Mutations in a minibinder against a bacterial DUF2513 protein

The target was a bacterial DUF2513 domain-containing protein.

Target sequence: MICDLNLIRKLILAVEAGPTGYVQDEIEINGYSEEQIGYHAYLLINAGLANGIDVTTIADTSPQWTILHLTSAGHDFADAARDESIWQKATGIAKEKAGNVTLDVMKQILIHLINKTLGFDDS

Starting binder sequence: NNRMNPTPAERVEDGRILATLAPALVFRAKRLTPESVKAILDRTARDHDLGAERPELDAIYDATMRVKAQ

In silico complex, binder last:
């Protein structure tokens, strides 16, 4: 299953938009199946952007995870991803540099762009 | 470490795992078999060493089965 960066964006923003720090309800995203959502939750957790629980069964054809909460890096990613201009700039940079847009590439680009935009000088 | 006697920090983390697992299984109740629900609970208990939380795991199973029956 291919990493769909539009789903990554929608999923991480939906997690952050929840009323509590812990996810209380399953997230549904129009145009995406439960299998796609569960797999992209796995991708976010594997990338260190979220913590969660493996809910994969023997009948599943892809890793299925559910998100507990975002990590600090996940919140940084979500903050950058919320801005349409930053998101489009990041996807453009990733496509130009790599020819493929992956979650790890997007993570690095978005964190860099938001740090530059905010004048972040963390040492 | 015998996780039948978790530390206070382990209890907090175990509680967070249980708090997410419950709604995740309840939400999936209609499409999961009882065997799949038990398998997820048993794997989660092994992966996170939740031996002391057996009553909570059993309560999650029962809640999931109630929703499945609706």
């Amino acid at each position: 299953m291919i990493c769909d960066l539009n789903l990554i964006r929608k999923l991480i923003l939906a997690v952050e938009a929840g009323p509590t720090g812990y996810v209380q309800d399953e997230i549904e995203i129009n145009g995406y199946s439960e299998e796609q959502i569960g797999y992209h939750a796995y991708l976010l957790i594997n990338a260190g952007l979220a913590n969660g629980i493996d809910v994969t069964t023997i009948a599943d054809t892809s890793p299925q995870w559910t998100i507990l909460h975002l990590t600090s890096a996940g919140h940084d990613f979500a903050d950058a991803a919320r801005d349409e201009s930053i998101w489009q700039k990041a996807t453009g940079i990733a496509k130009e540099k790599a020819g493929n847009v992956t979650l790890d590439v997007m993570k690095q680009i978005l964190i860099h762009l938001i740090n530059k935009t905010l004048g972040f000088d963390d040492s | 470490n015998n996780r039948m006697n978790p530390t206070p920090a382990e209890r907090v983390e175990d509680g967070r795992i249980l708090a997410t697992l419950a709604p995740a299984l309840v939400f999936r109740a209609k499409r999961l078999t009882p065997e799949s629900v038990k398998a997820i609970l048993d794997r989660t208990a092994r992966d996170h060493d939740l031996g002391a939380e057996r009553p909570e795991l059993d309560a999650i199973y029962d809640a999931t089965m109630r929703v499945k029956a609706q």

All structures and changes in binding were predicted computationally, not measured in the laboratory.

In round 1, Thr20Arg + Ala24Trp + Ala52Val appeared to favor predicted binding strongly over the starting design, and the variant became the reference. In the binder's first helix, Arg20 kept threonine's contacts with target Ile53 and Leu68, reached Val23, and hydrogen-bonded to Thr66 and the Ile67 backbone. Trp24 covered target Val55 as well as Thr66, whereas binder loop position 52 made no lasting contact. The two larger helix residues probably filled the interface better, although neither was tested alone.

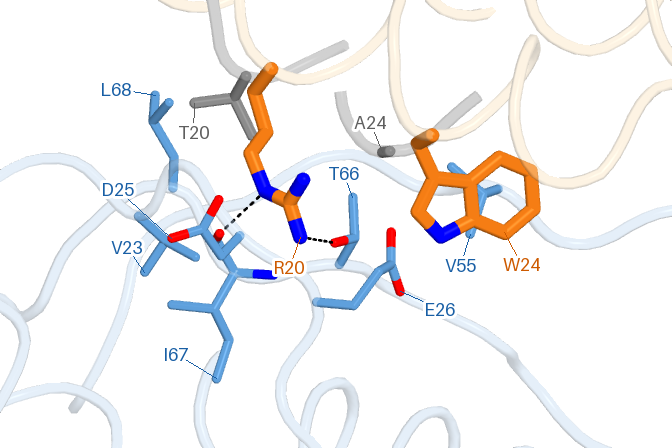
Thr20Arg and Ala24Trp near target Val23, Val55, Thr66 and Leu68, with old side chains gray, new ones orange and target residues blue. In every panel, a dashed line is a polar contact in that particular model; the text counts only contacts that most of the models share.

In round 2, the binder with Ile40Met + Arg43Glu was a far weaker predicted hit than the reference. In the second helix, Met40 retained target Val55 but lost Thr57. Glu43 gave up arginine's salt bridge to target Asp54 and its hydrogen bonds to the Asp54 and Thr56 backbones. A carboxylate can replace neither interaction and may have been repelled by the aspartate.

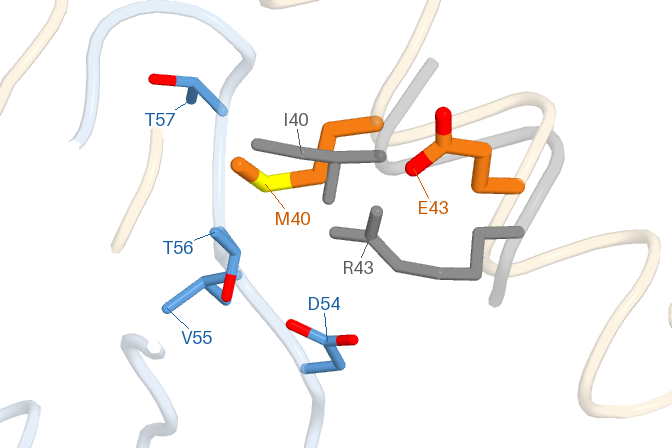
Ile40Met and Arg43Glu beside target Asp54 through Thr57.

Round 3 introduced Arg16Val + Trp24Leu, giving what was probably a much worse binder in the model. Val16 still touched target Tyr22, and Leu24 still touched target Val55 and Thr66, but binder Arg20 lost its hydrogen bonds and traded target Val23 for Gln24. The broad indole may have helped position the neighboring arginine.

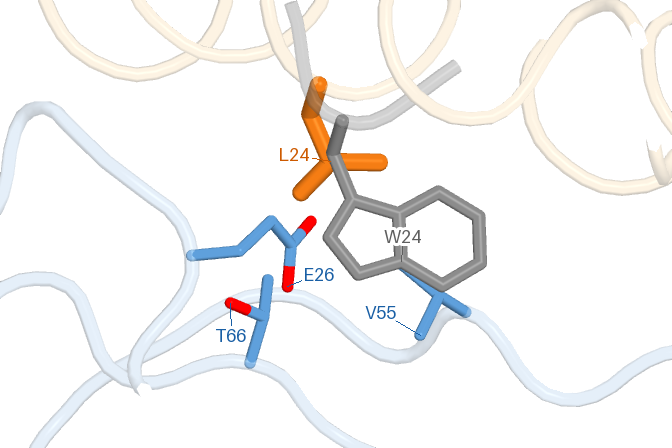
Trp24Leu with target Glu26, Val55 and Thr66.

In round 4, predicted binding by the Arg20Trp + Trp24Leu + His48Tyr variant trailed far behind the reference. The binder could not be placed reliably, so its new contacts were unknown. It lacked both the arginine that bonded to target Thr66 and the tryptophan over target Val55, while the replaced His48 had only grazed target Gly52.

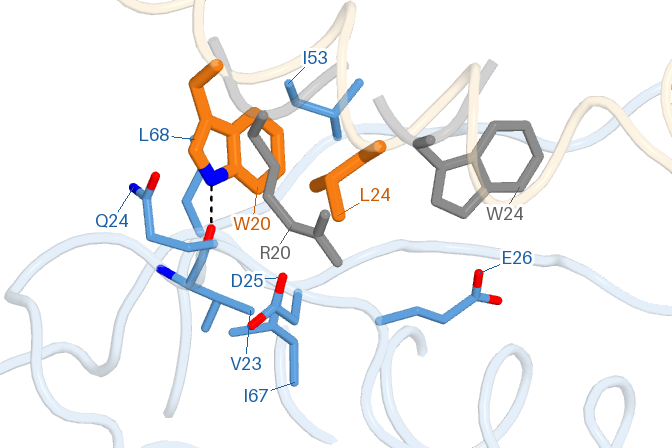
Arg20Trp and Trp24Leu with target Val23, Glu26, Ile53 and Leu68.

With Arg20Asn + Arg28Gly + Ser36Asp in place in round 5, the binder was predicted to underperform the reference severely. No dependable binding geometry emerged. Binder Arg28 had paired with target Glu26 and Glu34, and binder Ser36 had rested on target Thr57. Removing two positive charges and adding a negative one plausibly suited this acidic surface poorly.

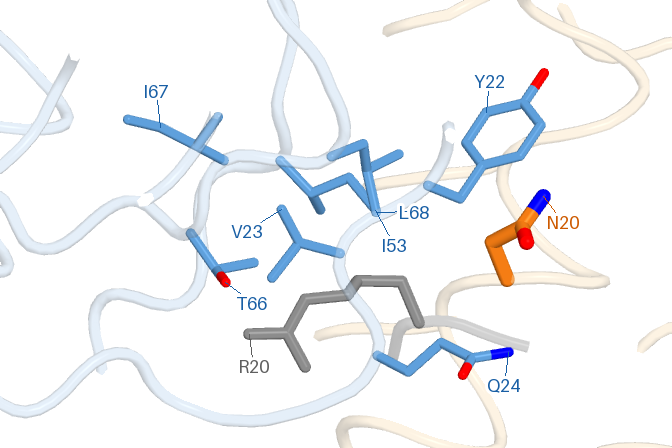
Arg20Asn with target Val23, Ile53, Thr66 and Leu68.

According to the model, Ile17Gln + Trp24Phe in round 6 likely diminished binding greatly. The arrangement of the complex was uncertain. A polar amide replaced the isoleucine against target Ile53, and a smaller ring replaced the indole over target Val55 and Thr66, so reduced hydrophobic coverage was a possible cause.

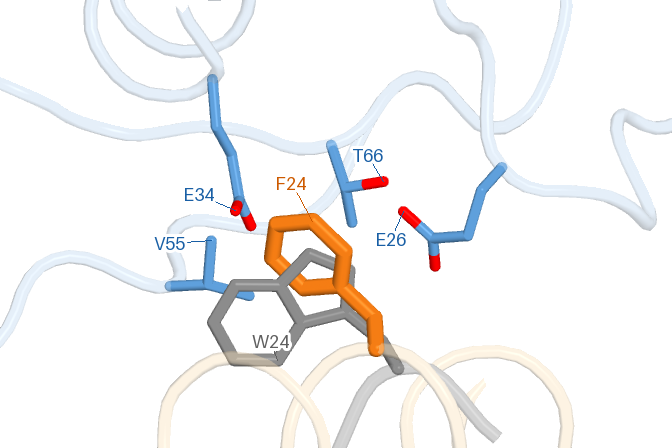
Trp24Phe, overlaid on the earlier design's pose, with target Glu26, Val55 and Thr66.

In round 7, Arg16His + Pro23Gln + Phe27Lys together appeared to favor predicted binding, and the variant became the reference. His16 kept the contact with target Tyr22. Gln23 hydrogen-bonded to the target Gln24 backbone, where proline had made no stable contact, and Lys27 formed salt bridges with target Glu26 and Glu28 in place of phenylalanine's packing on Glu26. Binder Arg20 lost its bond to target Ile67. The new polar contacts may have helped, as may removing a proline from the first helix.

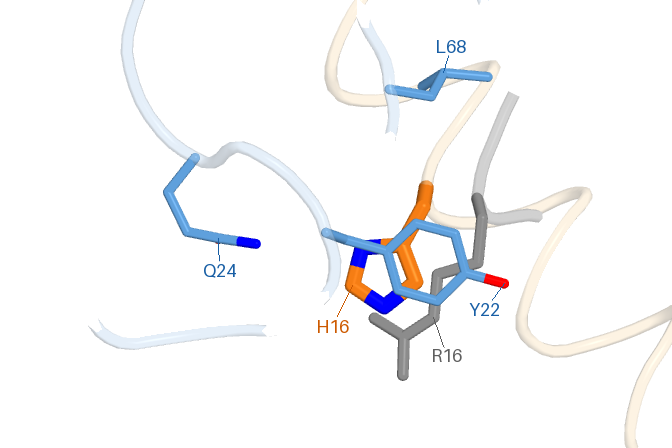
Arg16His with target Tyr22, Gln24 and Leu68.

The round 8 binder, with Arg31Ala + Ile40Leu + Arg43Lys, was a weaker predicted hit than the reference. Ala31 lost the salt bridge to target Glu34, while Leu40 preserved packing against target Val55 and Thr57. Lys43 still paired with target Asp54 but lacked arginine's backbone hydrogen bonds, suggesting that charge was only part of that residue's role.

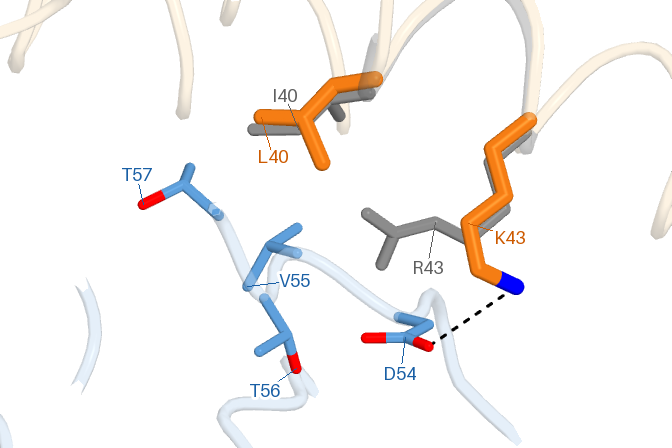
Ile40Leu and Arg43Lys beside target Asp54 through Thr57.

In round 9, Glu13Tyr + Arg20Leu + Leu21Tyr yielded what was expected to be a much worse binder. Its position on the target was unresolved. The original residues had touched target Tyr22, Ile53 and Leu68. Leu20 could not reproduce the side-chain hydrogen bond to target Thr66, and Tyr21 may have crowded target Ile53.

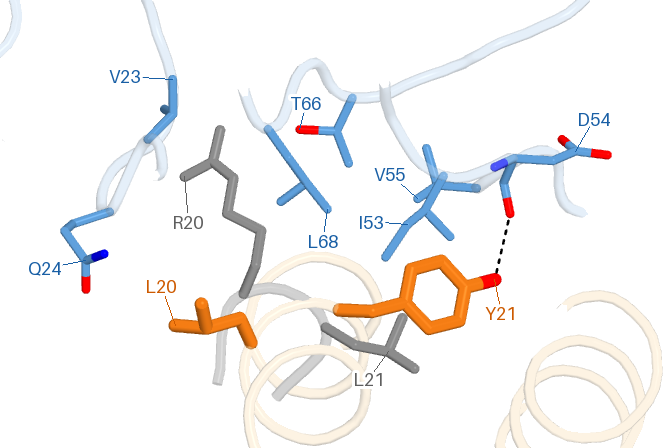
Arg20Leu and Leu21Tyr with target Ile53, Val55, Thr66 and Leu68.

In round 10, computed binding by the Glu13Val + Arg28Glu variant fell far short of the reference. The model gave no trustworthy placement. Binder Glu13 had lain against target Tyr22, and binder Arg28 had bridged target Glu26 and Glu34. Reversing the charge beside those glutamates was the likelier liability, although it was not isolated.

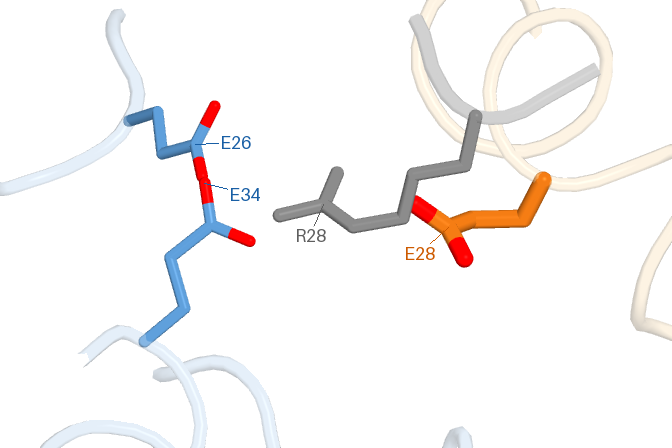
Arg28Glu with target Glu26 and Glu34.

With Leu21Phe + Gln23Leu + Leu32Met in round 11, the binder underperformed the reference by a wide predicted margin. Phe21 reached target Val55 in addition to Ile53, and loop residue Met32, like leucine, only brushed target Thr57. Leu23 lost the hydrogen bond to target Gln24, and binder Lys27 exchanged target Glu28 for Asp25. The added packing apparently did not compensate for the disturbed polar contacts.

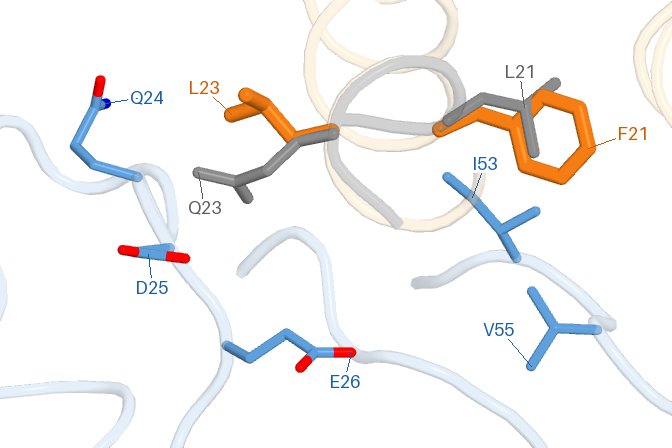
Gln23Leu and Leu21Phe with target Gln24, Ile53 and Val55.

The model indicated that Arg20Gln + Lys27Met + Arg28Lys, in round 12, likely diminished binding. Gln20 kept target Ile53, Leu68 and Thr66 and added a bond to the Ile67 backbone, while Lys28 retained arginine's salt bridges. Met27 packed against target Glu26 instead of pairing with it and Glu28. With so much preserved, the contacts did not clearly explain the decline.

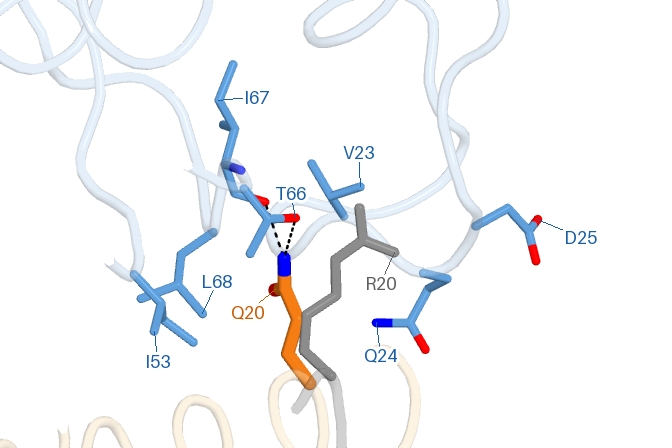
Arg20Gln with target Ile53, Thr66, Ile67 and Leu68.

In round 13, Glu13Met + Trp24Gln + Arg43Lys appeared to disfavor predicted binding strongly. Met13 stayed on target Tyr22, and Gln24 kept tryptophan's packing partners while hydrogen-bonding to target Glu26 and Thr66. However, binder Arg28 left target Glu26 and Glu34 for Asp60 and the Val55 backbone, and Lys43 again lacked the backbone bonds. The new polar contacts seemingly could not offset these losses and the missing indole.

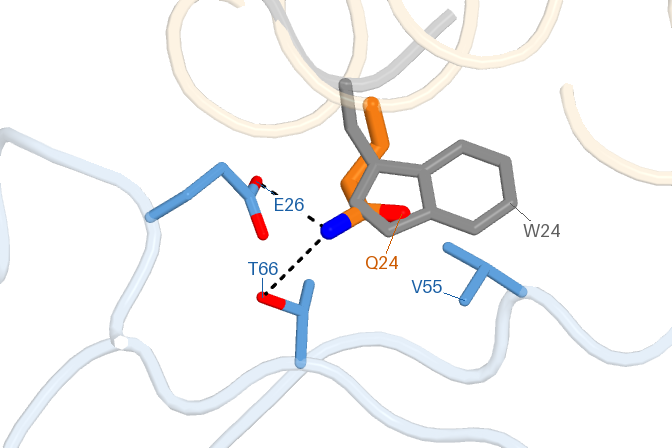
Trp24Gln with target Glu26, Val55 and Thr66.

In round 14, the binder with Ile17Thr + Lys27Leu was a stronger predicted hit and became the reference. Thr17 kept target Ile53 but lost Leu68, and Leu27 replaced lysine's salt bridges with packing against target Glu26. Elsewhere, binder Glu13 left target Tyr22 to hydrogen-bond with His69, binder Arg20 paired with target Glu26, and binder His48 bonded to the target Gly52 backbone. The benefit may therefore have been indirect, and a positive charge at position 27 seemed dispensable.

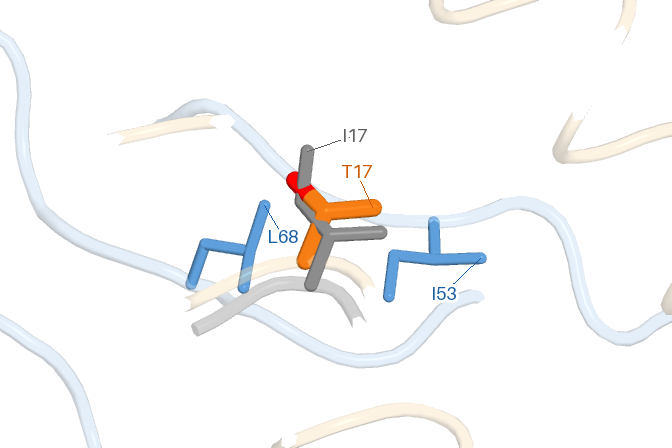
Ile17Thr with target Ile53 and Leu68.

Round 15 tested Leu21Gln + Ile40Arg, probably a much worse binder by prediction. No reliable complex was obtained. The replaced residues had covered target Ile53 and Val55 from the first and second helices, respectively, and polar or charged side chains presumably matched that hydrophobic patch badly.

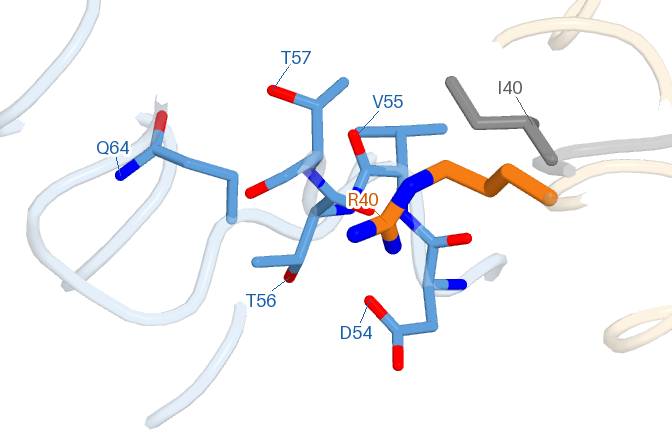
Ile40Arg, overlaid on the earlier design's pose, with target Asp54, Val55 and Thr57.

In round 16, modelled binding by the Leu21Gln + Gln23His + Leu27Phe variant lagged far behind the reference. Its contacts could not be assigned with confidence. Gln21 again put a polar group where leucine had met target Ile53, and the two new rings may have fitted poorly beside target Gln24 and Glu26.

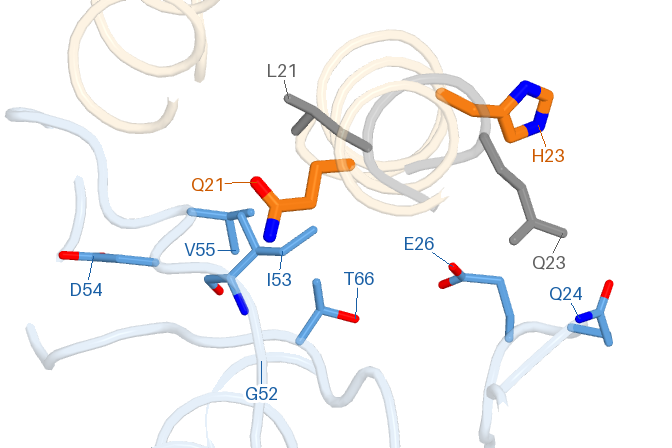
Leu21Gln and Gln23His, overlaid on the earlier design's pose, with target Gln24, Glu26 and Ile53.

With Ser36Gln + Arg43Leu + Asp47Asn in round 17, the binder was predicted to perform far below the reference. The model did not settle on a binding mode. Asn47 removed a negative charge near target Asp54, but any relief was probably outweighed by losing Arg43's bonds to that loop, or by enlarging the serine that had touched target Thr57.

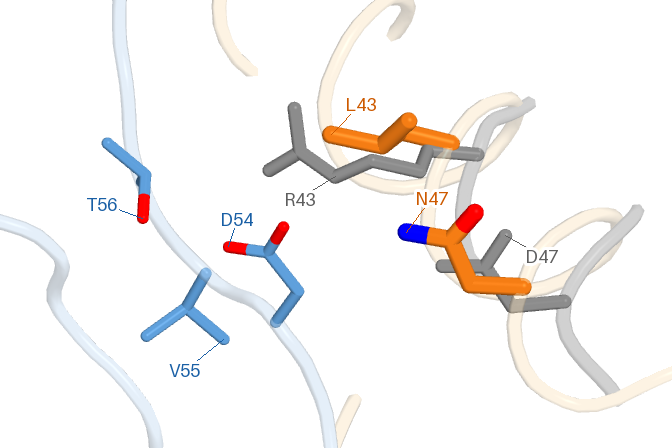
Arg43Leu and Asp47Asn, overlaid on the earlier design's pose, with target Asp54, Val55 and Thr56.

By the model's estimate, His16Asn + Arg31Tyr + Arg43Pro in round 18 likely diminished binding sharply. The binder's orientation was uncertain. The mutations removed the ring against target Tyr22 and the charges paired with target Glu34 and Asp54, and proline may also have distorted the second helix.

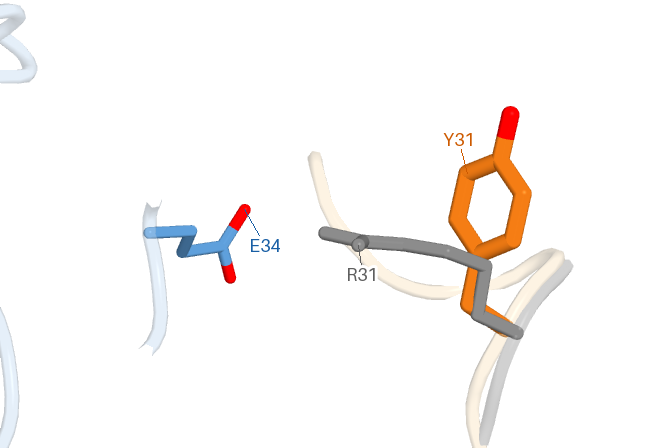
Arg31Tyr, overlaid on the earlier design's pose, with target Glu34.

In round 19, His16Ile + Arg20Met + Arg43Lys appeared to disfavor predicted binding heavily. Ile16 maintained contact with target Tyr22. Met20 lay against target Val23 and Leu68 but lost Ile53 and the polar links to Glu26 and Thr66, while Lys43 held target Asp54 without backbone bonds. Losing both arginines' hydrogen bonding was a plausible cause.

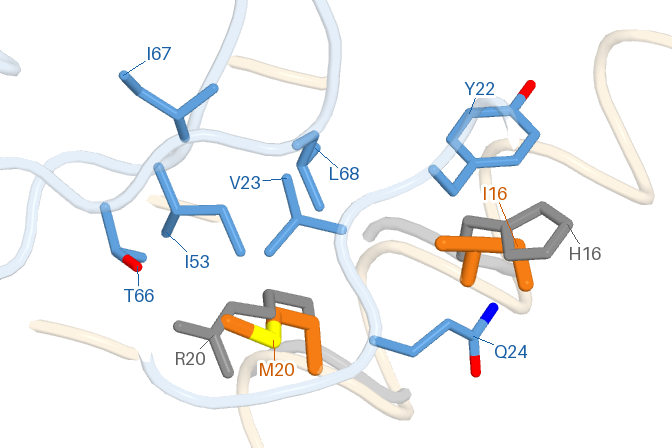
Arg20Met and His16Ile with target Tyr22, Val23, Thr66 and Leu68.

The best design was the round 14 variant, which carried Arg16His + Ile17Thr + Thr20Arg + Pro23Gln + Ala24Trp + Phe27Leu + Ala52Val. It was predicted to bind far better than the starting design, and its interface was modelled with confidence.

Final binder sequence: NNRMNPTPAERVEDGHTLARLAQWLVLRAKRLTPESVKAILDRTARDHDLGVERPELDAIYDATMRVKAQ

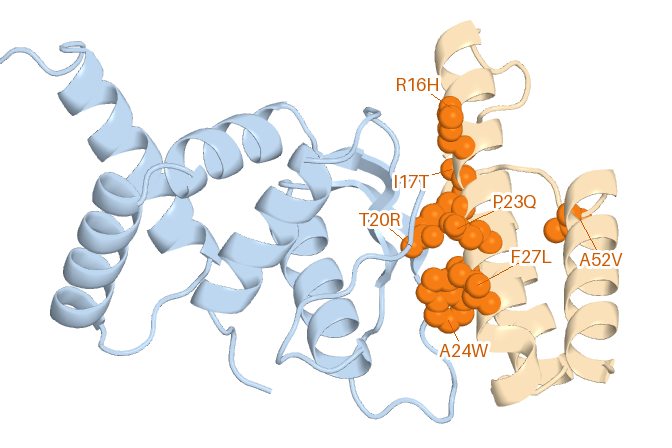
The final complex, with the target pale blue, the binder pale orange and side chains that differ from the start as orange spheres.

Although mutations were always tested in groups, the predictions favored a binder that covered target Ile53, Val55 and Leu68 and offered arginines to the surrounding acidic residues. On the binder's first helix, this meant a large aromatic at Trp24, an aliphatic side chain at Leu21, and Arg20 for both packing and polar bonds. Gln23 supplied a hydrogen bond to the target backbone, and Arg28 and Arg31 paired with target glutamates. On the second helix, the predictions favored hydrophobic Ile40 against target Val55, and Arg43 engaging both the charge of target Asp54 and the nearby backbone, which lysine did not reproduce. Binder positions 16, 17 and 27 accepted some changes in chemistry. The predictions disfavored combinations that shrank Trp24, replaced Arg20 or Arg43, made positions 21 or 40 polar, or placed acidic side chains opposite the target's carboxylates.